The binder covered a mostly helical patch on a ribosomal-protein-alanine N-acetyltransferase from Vagococcus, where exposed hydrophobic side chains lay among serines and backbone groups available for hydrogen bonding. It was a 64-residue minibinder, with two helices over this patch and a C-terminal tail reaching toward neighbouring loops and strands. All structures and binding effects described here were computed, not measured.

Target sequence: MKLEARIMLNGFNFFKHPFITDALSSINFSHPEHTIDKTALSDIGALQNILKDIYGKSPWSYSIFIMELTPGSKSIYFNYLIGKKIVGFIGIRIQGINAHITNLSILTEYQGKGYGGQLMTYAVDYSIRRGCREMTLEVSKENLPAIALYERFGFTVRGLKKAYYKRSGEDALDMIYYLRGDDDVSID

Starting binder: MSYEERLYDLYLKVLKAFDALLEAAGGDEGLRKEILENKAEVVSIFLAPFRQIIKEKGESPPSP

The predicted pose of the binder on its target:
Amino acid sequence: MKLEARIMLNGFNFFKHPFITDALSSINFSHPEHTIDKTALSDIGALQNILKDIYGKSPWSYSIFIMELTPGSKSIYFNYLIGKKIVGFIGIRIQGINAHITNLSILTEYQGKGYGGQLMTYAVDYSIRRGCREMTLEVSKENLPAIALYERFGFTVRGLKKAYYKRSGEDALDMIYYLRGDDDVSID
Amino acid sequence: MSYEERLYDLYLKVLKAFDALLEAAGGDEGLRKEILENKAEVVSIFLAPFRQIIKEKGESPPSP
């Protein structure tokens, strides 16, 4: 599952060039192209719309996104686009060998179609190229679909953060994915 | 439009102005260096009000 998800990314296929940009660009031009691009400061309005769609009200202000996206930040974000429409995004914060996922969000209409997995694969590849050895995230222990996705990707629970989400009072699972090493060990 | 959104729009315009200056400088490395140094200073100035807004709202980034 994880390896197949890695090879399904447009333009980032490490194994098969026929499954990647050139093959997809030869498909019917009436279909919008699927791309993953670096998030720009000018994209914040679109990210806010995605968060409003998911949560009703965005949990992040414009100011938070500005701090995350301004050059010199430890964070980098990537958009999933269908044509010109940003339908999802992922954010990571890199500190040493750790890449921490700060946000993974997909418009509700576009959920369940594998786009979150493709963004995750892209972030994993980027983090490996930056010298990271691990990825971490927090997820509400009540978000069973997200937990299942992360476990299929190779994340394991490392701990629990009590009352992590201030508004709901929910606990968060602290999950970790060991890049390159632990994945090989876990097949034993 | 909120105060925060108005500041954001102005910040984008300022950054776009620096992009235009870099375009105009072309391959003049001395001028490009000067423009980039001034851009970094202006960015630093603009970040202060955004940090203050975050503090006043008591915000933390959510996790997925």
């Amino acid at each position: 599952m994880k390896l197949e998800a890695r090879i399904m990314l447009n333009g980032f296929n490490f194994f098969k060039h026929p499954f990647i940009t050139d093959a997809l660009s030869s498909i019917n031009f009436s279909h919008p192209e699927h791309t993953i691009d670096k998030t720009a400061l000018s994209d914040i309005g679109a990210l806010q719309n995605i968060l409003k769609d998911i949560y009703g009200k965005s949990p992040w202000s414009y100011s938070i996104f500005i701090m995350e996206l301004t050059p010199g930040s430890k964070s980098i974000y990537f958009n999933y686009l269908i044509g010109k429409k940003i339908v999802g995004f992922i954010g990571i914060r890199i500190q040493g060998i750790n890449a921490h996922i700060t946000n993974l969000s997909i418009l509700t209409e576009y959920q369940g179609k594998g786009y979150g997995g493709q963004l995750m694969t892209y972030a994993v590849d980027y983090s490996i190229r930056r010298g990271c050895r691990e990825m971490t995230l927090e997820v509400s222990k009540e978000n069973l679909p997200a937990i299942a996705l992360y476990e299929r990707f190779g994340f394991t629970v490392r701990g629990l953060k009590k009352a992590y989400y201030k508004r709901s009072g929910e606990d968060a699972l602290d999950m970790i994915y060991y890049l390159r090493g632990d994945d090989d060990v876990s097949i034993d | 439009m909120s105060y925060e959104e108005r500041l954001y729009d102005l910040y984008l315009k300022v950054l776009k102005a620096f992009d235009a200056l870099l375009e105009a400088a072309g391959g003049d490395e001395g001028l490009r260096k000067e423009i980039l140094e001034n851009k970094a200073e202006v960015v630093s100035i603009f970040l202060a009000p955004f940090r203050q807004i975050i503090k006043e709202k008591g915000e933390s980034p959510p996790s997925p």

## Trial 1: F50->Y + P61->I

Binder F50, in the second helix, lay against target S63 and I66, while P61, in the tail, touched target W60 and I64. The double substitution ranked far lower than the starting design and was dropped. The model could not place it reliably on the target. An added hydroxyl may have suited the site around I66 poorly, or the tail may have needed the proline's shape, but the two effects could not be separated.

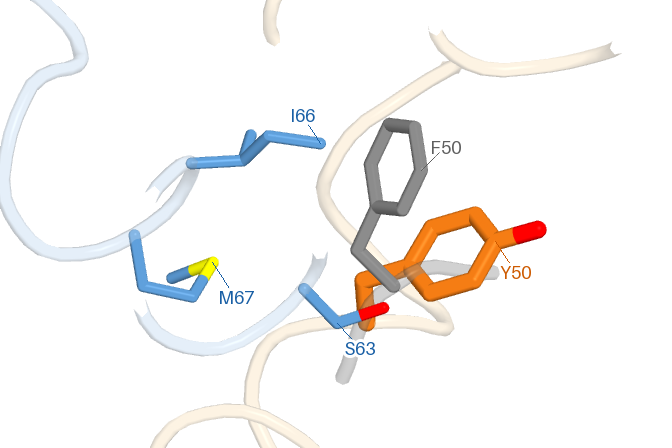
F50->Y overlaid on the starting pose near target S63, I66 and M67, with the old side chain gray, the new one orange and target residues blue. These views use one predicted model apiece and draw its polar contacts as dashes; a bond that most other predictions lack is treated as absent in the text.

## Trial 2: P61->F

The tail proline beside target W60 and I64 became phenylalanine. The ranking was essentially unchanged, so the starting design stayed. The new ring touched target E68 instead, and binder Y11 lost its contact with target L41 and its hydrogen bond to T70. Proline was evidently not essential here.

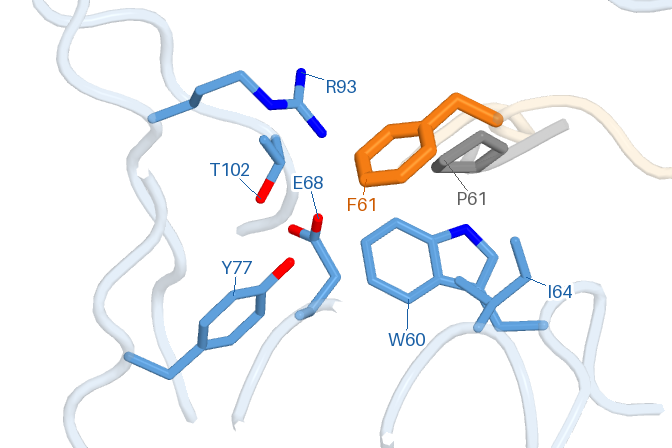
P61->F among target W60, I64, E68, Y77, R93 and T102.

## Trial 3: E5->R

Binder E5, in the first helix, rested against target Y62. With arginine there, the design performed about equally in silico and was not kept. R5 maintained the contact and added a hydrogen bond to Y62, while binder Y11 lost its target contacts. The position seemed indifferent to the sign of its charge.

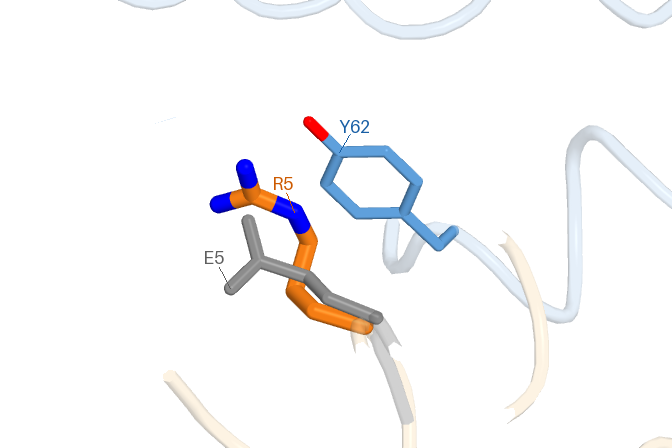
E5->R beside target Y62.

## Trial 4: R51->I

In the second helix, binder R51 lay against target M67. The isoleucine variant was inferior by the score and was discarded. I51 still reached M67, but binder L47 no longer did, and hydrogen bonds from binder Y11 to target T70 and from binder E59 to the target S61 backbone disappeared. Arginine's long, flexible chain may have accommodated the methionine better than a short, branched one.

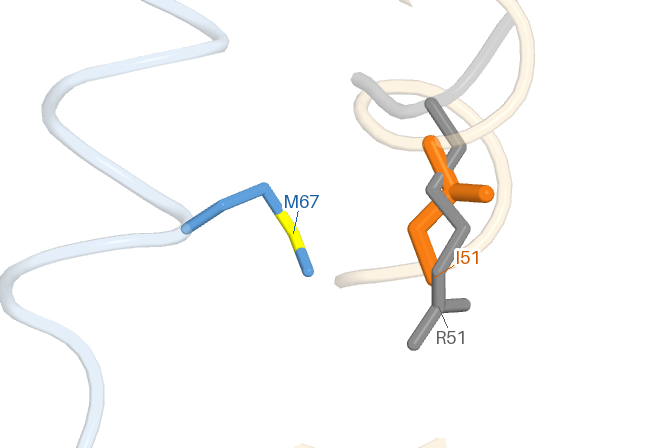
R51->I beside target M67.

## Trial 5: P49->M

Binder P49 sat within the second helix and had no consistent contact with the target. The variant was more likely to bind, by the model, and became the best design so far. M49 did not engage the target either, and binder Y11 and L47 both lost touch with target T70, with Y11 also leaving I66. The contacts therefore did not explain the gain. Proline lacks the backbone NH needed for helical hydrogen bonding, so methionine plausibly steadied the helix carrying binder F50, R51 and I54.

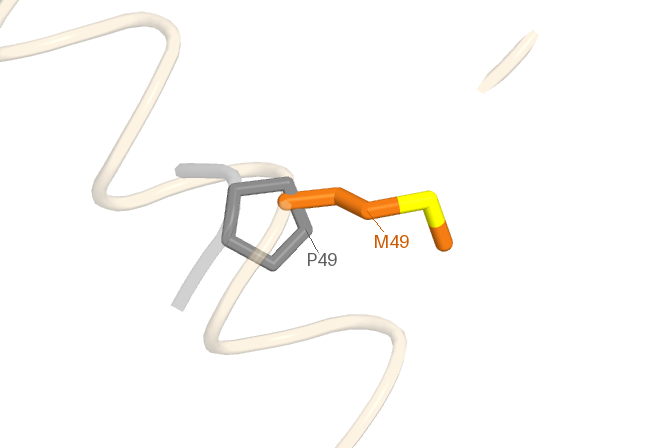
P49->M, with no target residue close enough to be drawn.

## Trial 6: E5->K + P61->F

In the design carrying M49, binder E5 touched and hydrogen-bonded to target Y62, and P61 only grazed target I64. Changing both left the ranking about level, and neither was retained. K5 kept the contact without the hydrogen bond, F61 settled against target I64 and M67, and binder L47 regained target T70. The added hydrophobic contact brought no net predicted benefit.

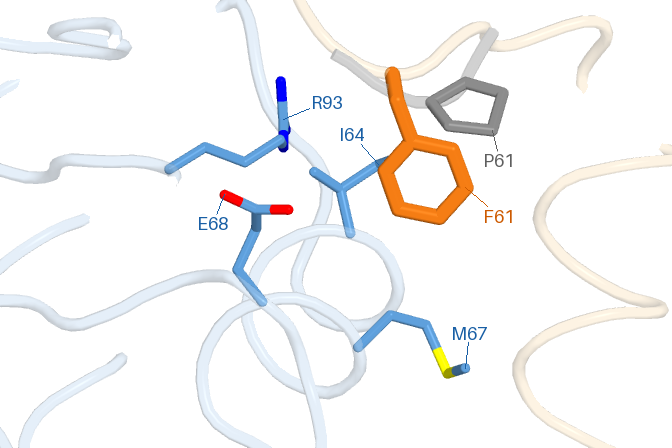
P61->F near target I64, M67, E68 and R93.

## Trial 7: Y8->I

Binder Y8, in the first helix, lay against target I44, Y62 and I66 and hydrogen-bonded to the backbone of target L41. The variant underperformed badly in silico and was set aside. I8 kept Y62 and I66 but lost I44 and the hydrogen bond, and binder E4 and E5 loosened their hold on target Y62. Renewed contacts from binder Y11 did not compensate. Isoleucine was probably too short to span the site.

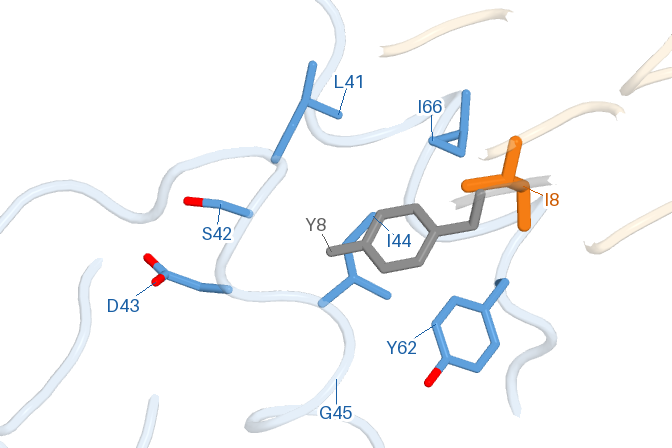
Y8->I among target L41, S42, D43, I44, G45, Y62 and I66.

## Trial 8: P61->F + P62->N

Of these adjacent tail prolines, P61 brushed target I64 and P62 rested on target W60. The pair of substitutions ranked higher and joined M49 in the best design so far.

F61 lay against target I64 and M67, and its backbone hydrogen-bonded to target R93. N62 bonded through its own backbone to target W60, and both touched target Y164 and hydrogen-bonded to its backbone. Binder P64 gained contacts with target P59, W60 and N103. Replacing both prolines may have freed the tail to fit these polar partners. P61->F had been neutral earlier, but P62->N was never tried alone, so the gain could be assigned only to the pair.

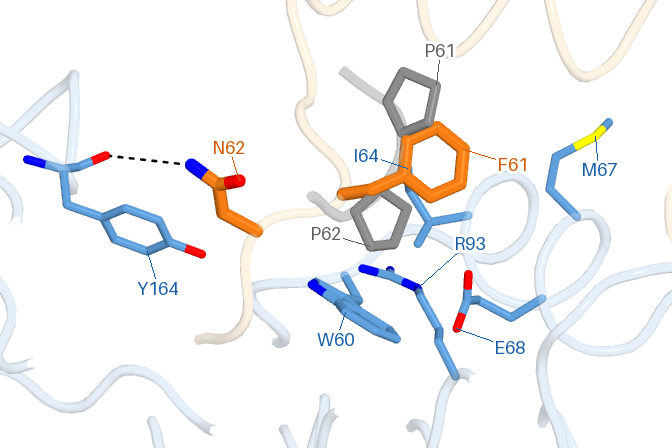
P61->F + P62->N among target W60, I64, M67, E68, R93 and Y164.

## Trial 9: Y8->H

Histidine replaced the binder tyrosine that bridged the target L41 backbone and target I44, Y62 and I66. By the model, this design was much less likely to bind, and Y8 stayed. H8 preserved all those contacts, including the hydrogen bond, so they did not account for the drop. A smaller, more polar ring may have filled this hydrophobic site less well and cost more to bury.

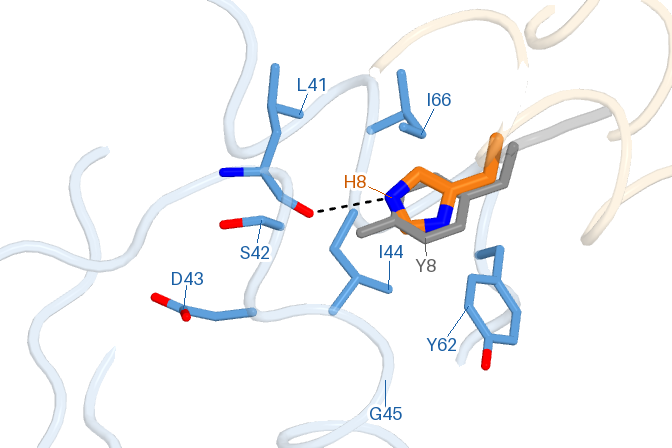
Y8->H among target L41, S42, D43, I44, G45, Y62 and I66.

## Trial 10: L12->E + F61->Y

Binder L12, in the first helix, covered target L41 and S42, while F61 touched target I64 and M67 and made a backbone hydrogen bond to R93. The result was far inferior by the score and was not carried forward. E12 hydrogen-bonded to the S42 backbone but lost L41, and binder E5 lost its bond to target Y62. Y61 reproduced the phenylalanine's contacts. Trading a leucine-to-leucine contact for a charge was a plausible cause, though neither substitution was tested alone.

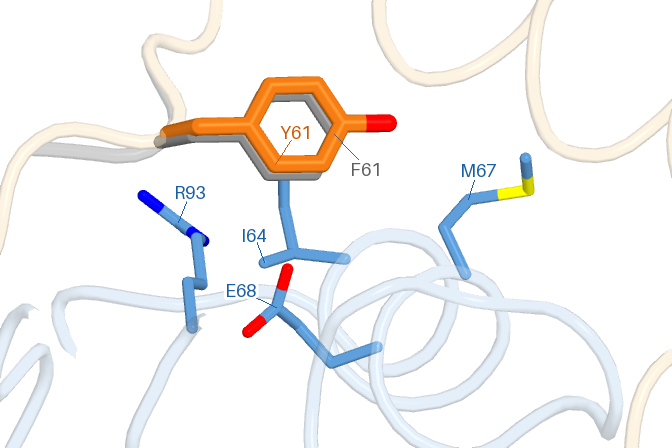
F61->Y near target I64, M67, E68 and R93.

## Trial 11: F50->N

The ring of binder F50, lying over target S63 and I66, gave way to asparagine. The design ranked far lower and was rejected. No dependable binding arrangement emerged. A small polar amide probably could not replace the ring's cover of I66. Both variants that added polarity here lost their predicted placement, although only this one isolated the position.

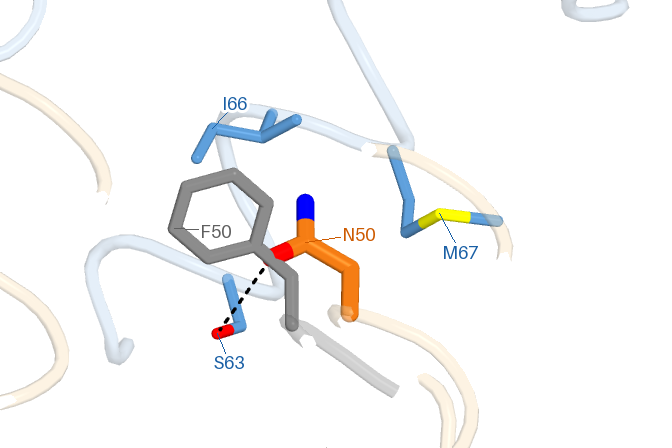
F50->N near target S63, I66 and M67.

## Trial 12: I53->L + P64->F

Binder I53, in the second helix, made only glancing contact with target S63, and the terminal P64 sat against target P59, W60 and N103. This variant underperformed in silico and was not kept.

The binder shifted, and F64 lodged among target L104, I106, G116, A146, L149 and Y150, with a backbone-to-backbone hydrogen bond to target G112. L53 still only skimmed target S63. Binder F50 and E59 found new hydrogen bonds, but E4 and E59 lost theirs to target S61, and E4 also lost the target Y62 backbone. Reaching the hydrophobic pocket may have strained the main interface, though a cost from L53 could not be excluded.

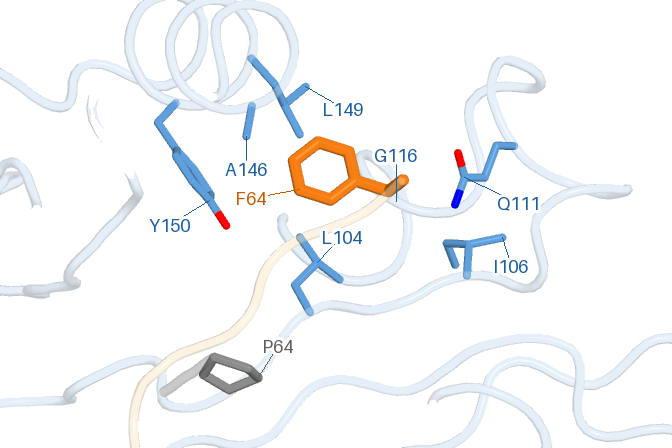
P64->F near target L104, I106, Q111, G116, A146, L149 and Y150, with the earlier binder overlaid on the variant's pose.

## Trial 13: E5->K

Binder E5, touching and hydrogen-bonded to target Y62, was changed on its own to lysine. The design was about as likely to bind, by the model, and E5 remained. K5 still leaned on Y62, but its hydrogen bond was gone, as was the one from binder E4 to the Y62 backbone. Glutamate, arginine and lysine could apparently all offer enough aliphatic chain to the ring.

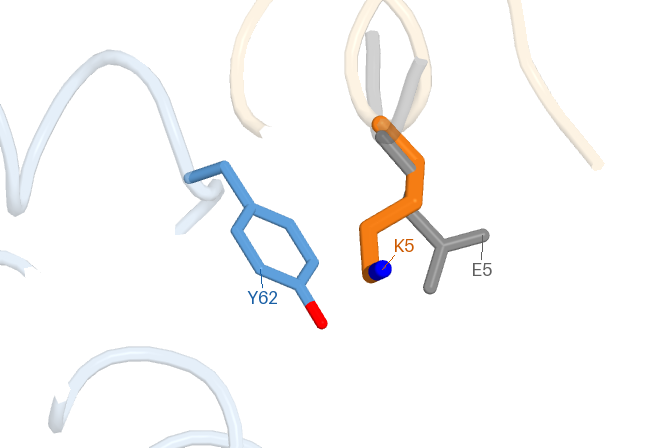
E5->K beside target Y62.

## Trial 14: D9->F + A40->S

Neither binder D9, in the first helix, nor A40, in the second, engaged the target consistently. The ranking hardly moved, and both substitutions were left behind. F9 and S40 also stayed clear of the interface, which probably explained their small combined effect.

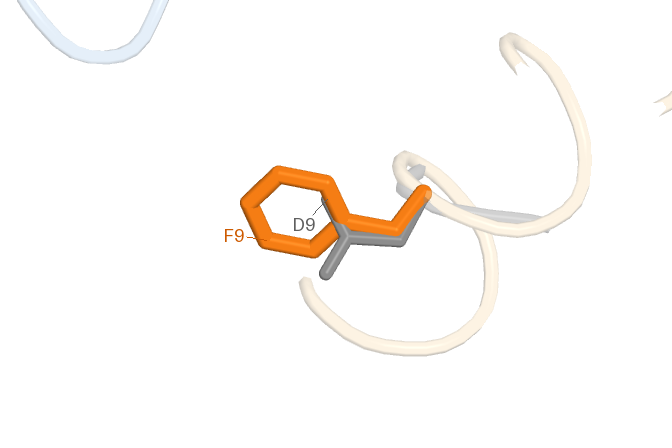
D9->F, with no target residue close enough to be drawn.

## Trial 15: Y11->F

By this stage binder Y11, in the first helix, only brushed target I66. Removing its hydroxyl gave a design that was equivalent by the score, and it was not adopted. F11 touched target L41. The hydroxyl, whose bond to target T70 had come and gone across variants, appeared dispensable.

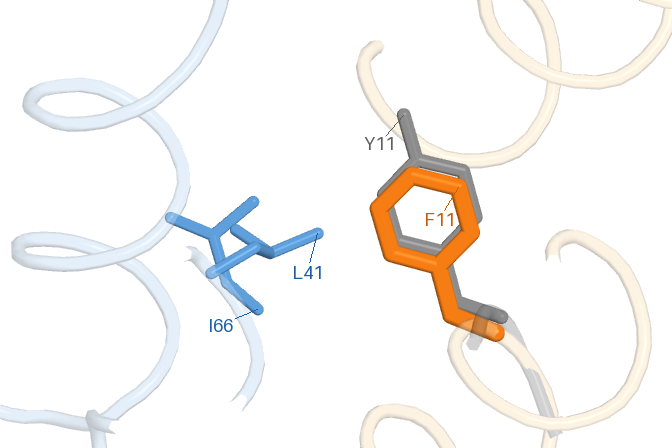
Y11->F near target L41 and I66.

## Trial 16: E4->R

Near the start of the first helix, binder E4 hydrogen-bonded to target S61 and S63 and to the backbone of Y62 and S63, while also touching Y62. Arginine made the design much less likely to bind, by the model, and was discarded. The predicted complex became too uncertain to read. These target residues lay at the start of a helix, where free backbone NH groups and serine hydroxyls suit a carboxylate. Arginine, itself a hydrogen-bond donor, presumably could not provide that cap.

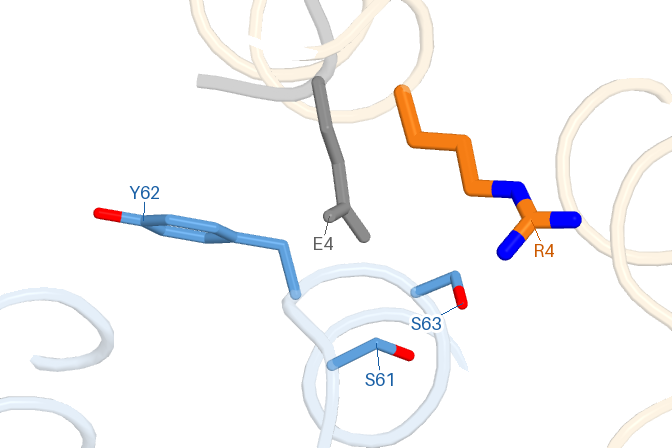
E4->R near target S61, Y62 and S63.

## Trial 17: I53->L + I54->T

Binder I53 skimmed target S63, and its neighbour I54 lay against target S63 and I64. The variant ranked lower and was dropped. L53 remained marginal, T54 kept S63 but lost I64, and binder E4 lost its bond to the target Y62 backbone. Less hydrophobic cover of I64 could explain the decline, but I53->L also appeared in trial 12 and may have contributed to both results.

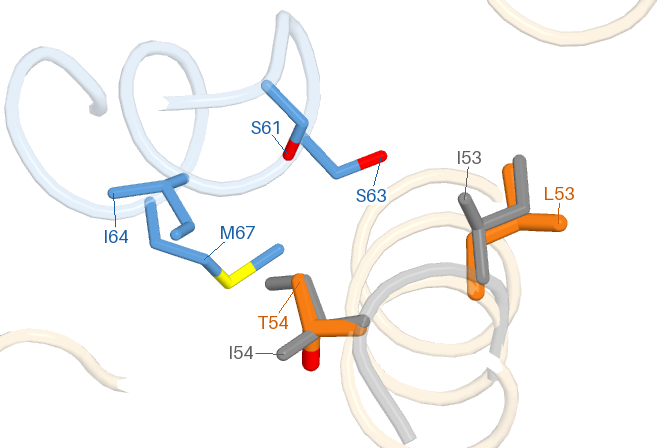
I53->L + I54->T near target S61, S63, I64 and M67.

## Trial 18: Y8->M

Methionine took the place of binder Y8, which touched target I44, Y62 and I66 and bonded to the L41 backbone. The design was markedly inferior by the score and was not retained. M8 reached all three side chains but lost the hydrogen bond, and binder L12 lost target S42. Binder Y11 regained target I66 and T70. Since histidine had kept the bond and also fared poorly, the site seemed to need tyrosine's large ring and hydroxyl together.

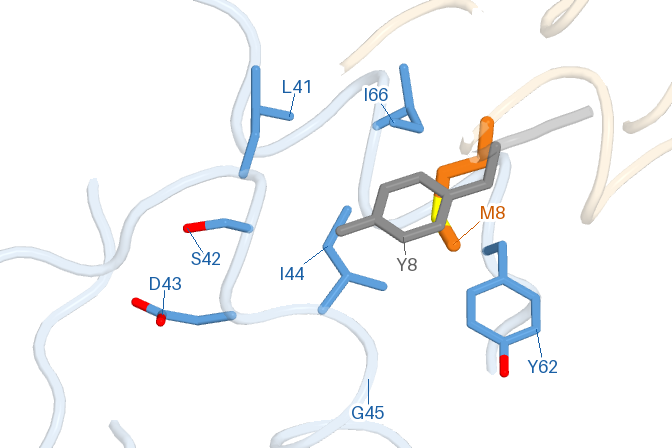
Y8->M among target L41, S42, D43, I44, G45, Y62 and I66.

## The final design

The overall best was the design from trial 8, carrying P49->M + P61->F + P62->N. It ranked far higher than the start, and its interface was predicted with confidence.

Final binder: MSYEERLYDLYLKVLKAFDALLEAAGGDEGLRKEILENKAEVVSIFLAMFRQIIKEKGESFNSP

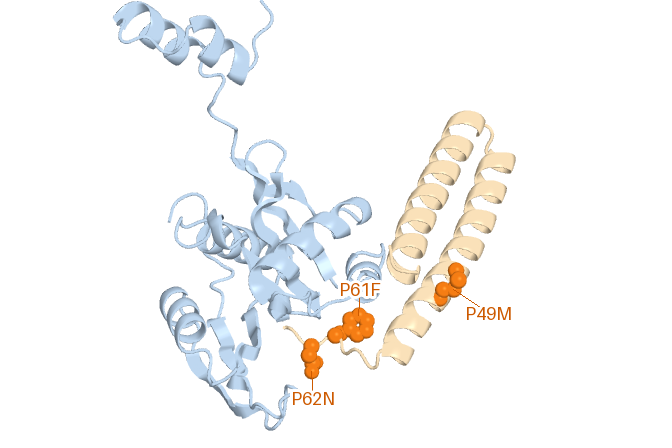
The final complex, with the target pale blue, the binder pale orange and side chains that differ from the start shown as orange spheres.

## What this target wants

The predictions favored three main anchors on the binder: an acidic E4 capping target S61 to S63, a tyrosine at position 8 spanning target I44, Y62 and I66 to reach the L41 backbone, and a nonpolar F50 over target S63 and I66. Around them, the long R51 was preferred to isoleucine against target M67. Hydrophobic L12 and I54 looked worth keeping over target L41 and I64, although they were changed only in pairs.

The model also favored methionine over proline at binder position 49 in the second helix, and a tail with F61 and N62 together, covering target I64 and M67 and hydrogen-bonding to target W60, R93 and Y164. Binder positions 5, 9, 11 and 40 tolerated the substitutions tried.

The changes to avoid, by these predictions, were a positive charge at binder position 4, smaller side chains at 8 and polar ones at 50. A bulky terminal residue also deserved caution, since the variant carrying one gained a pocket but shifted the binder and ranked lower.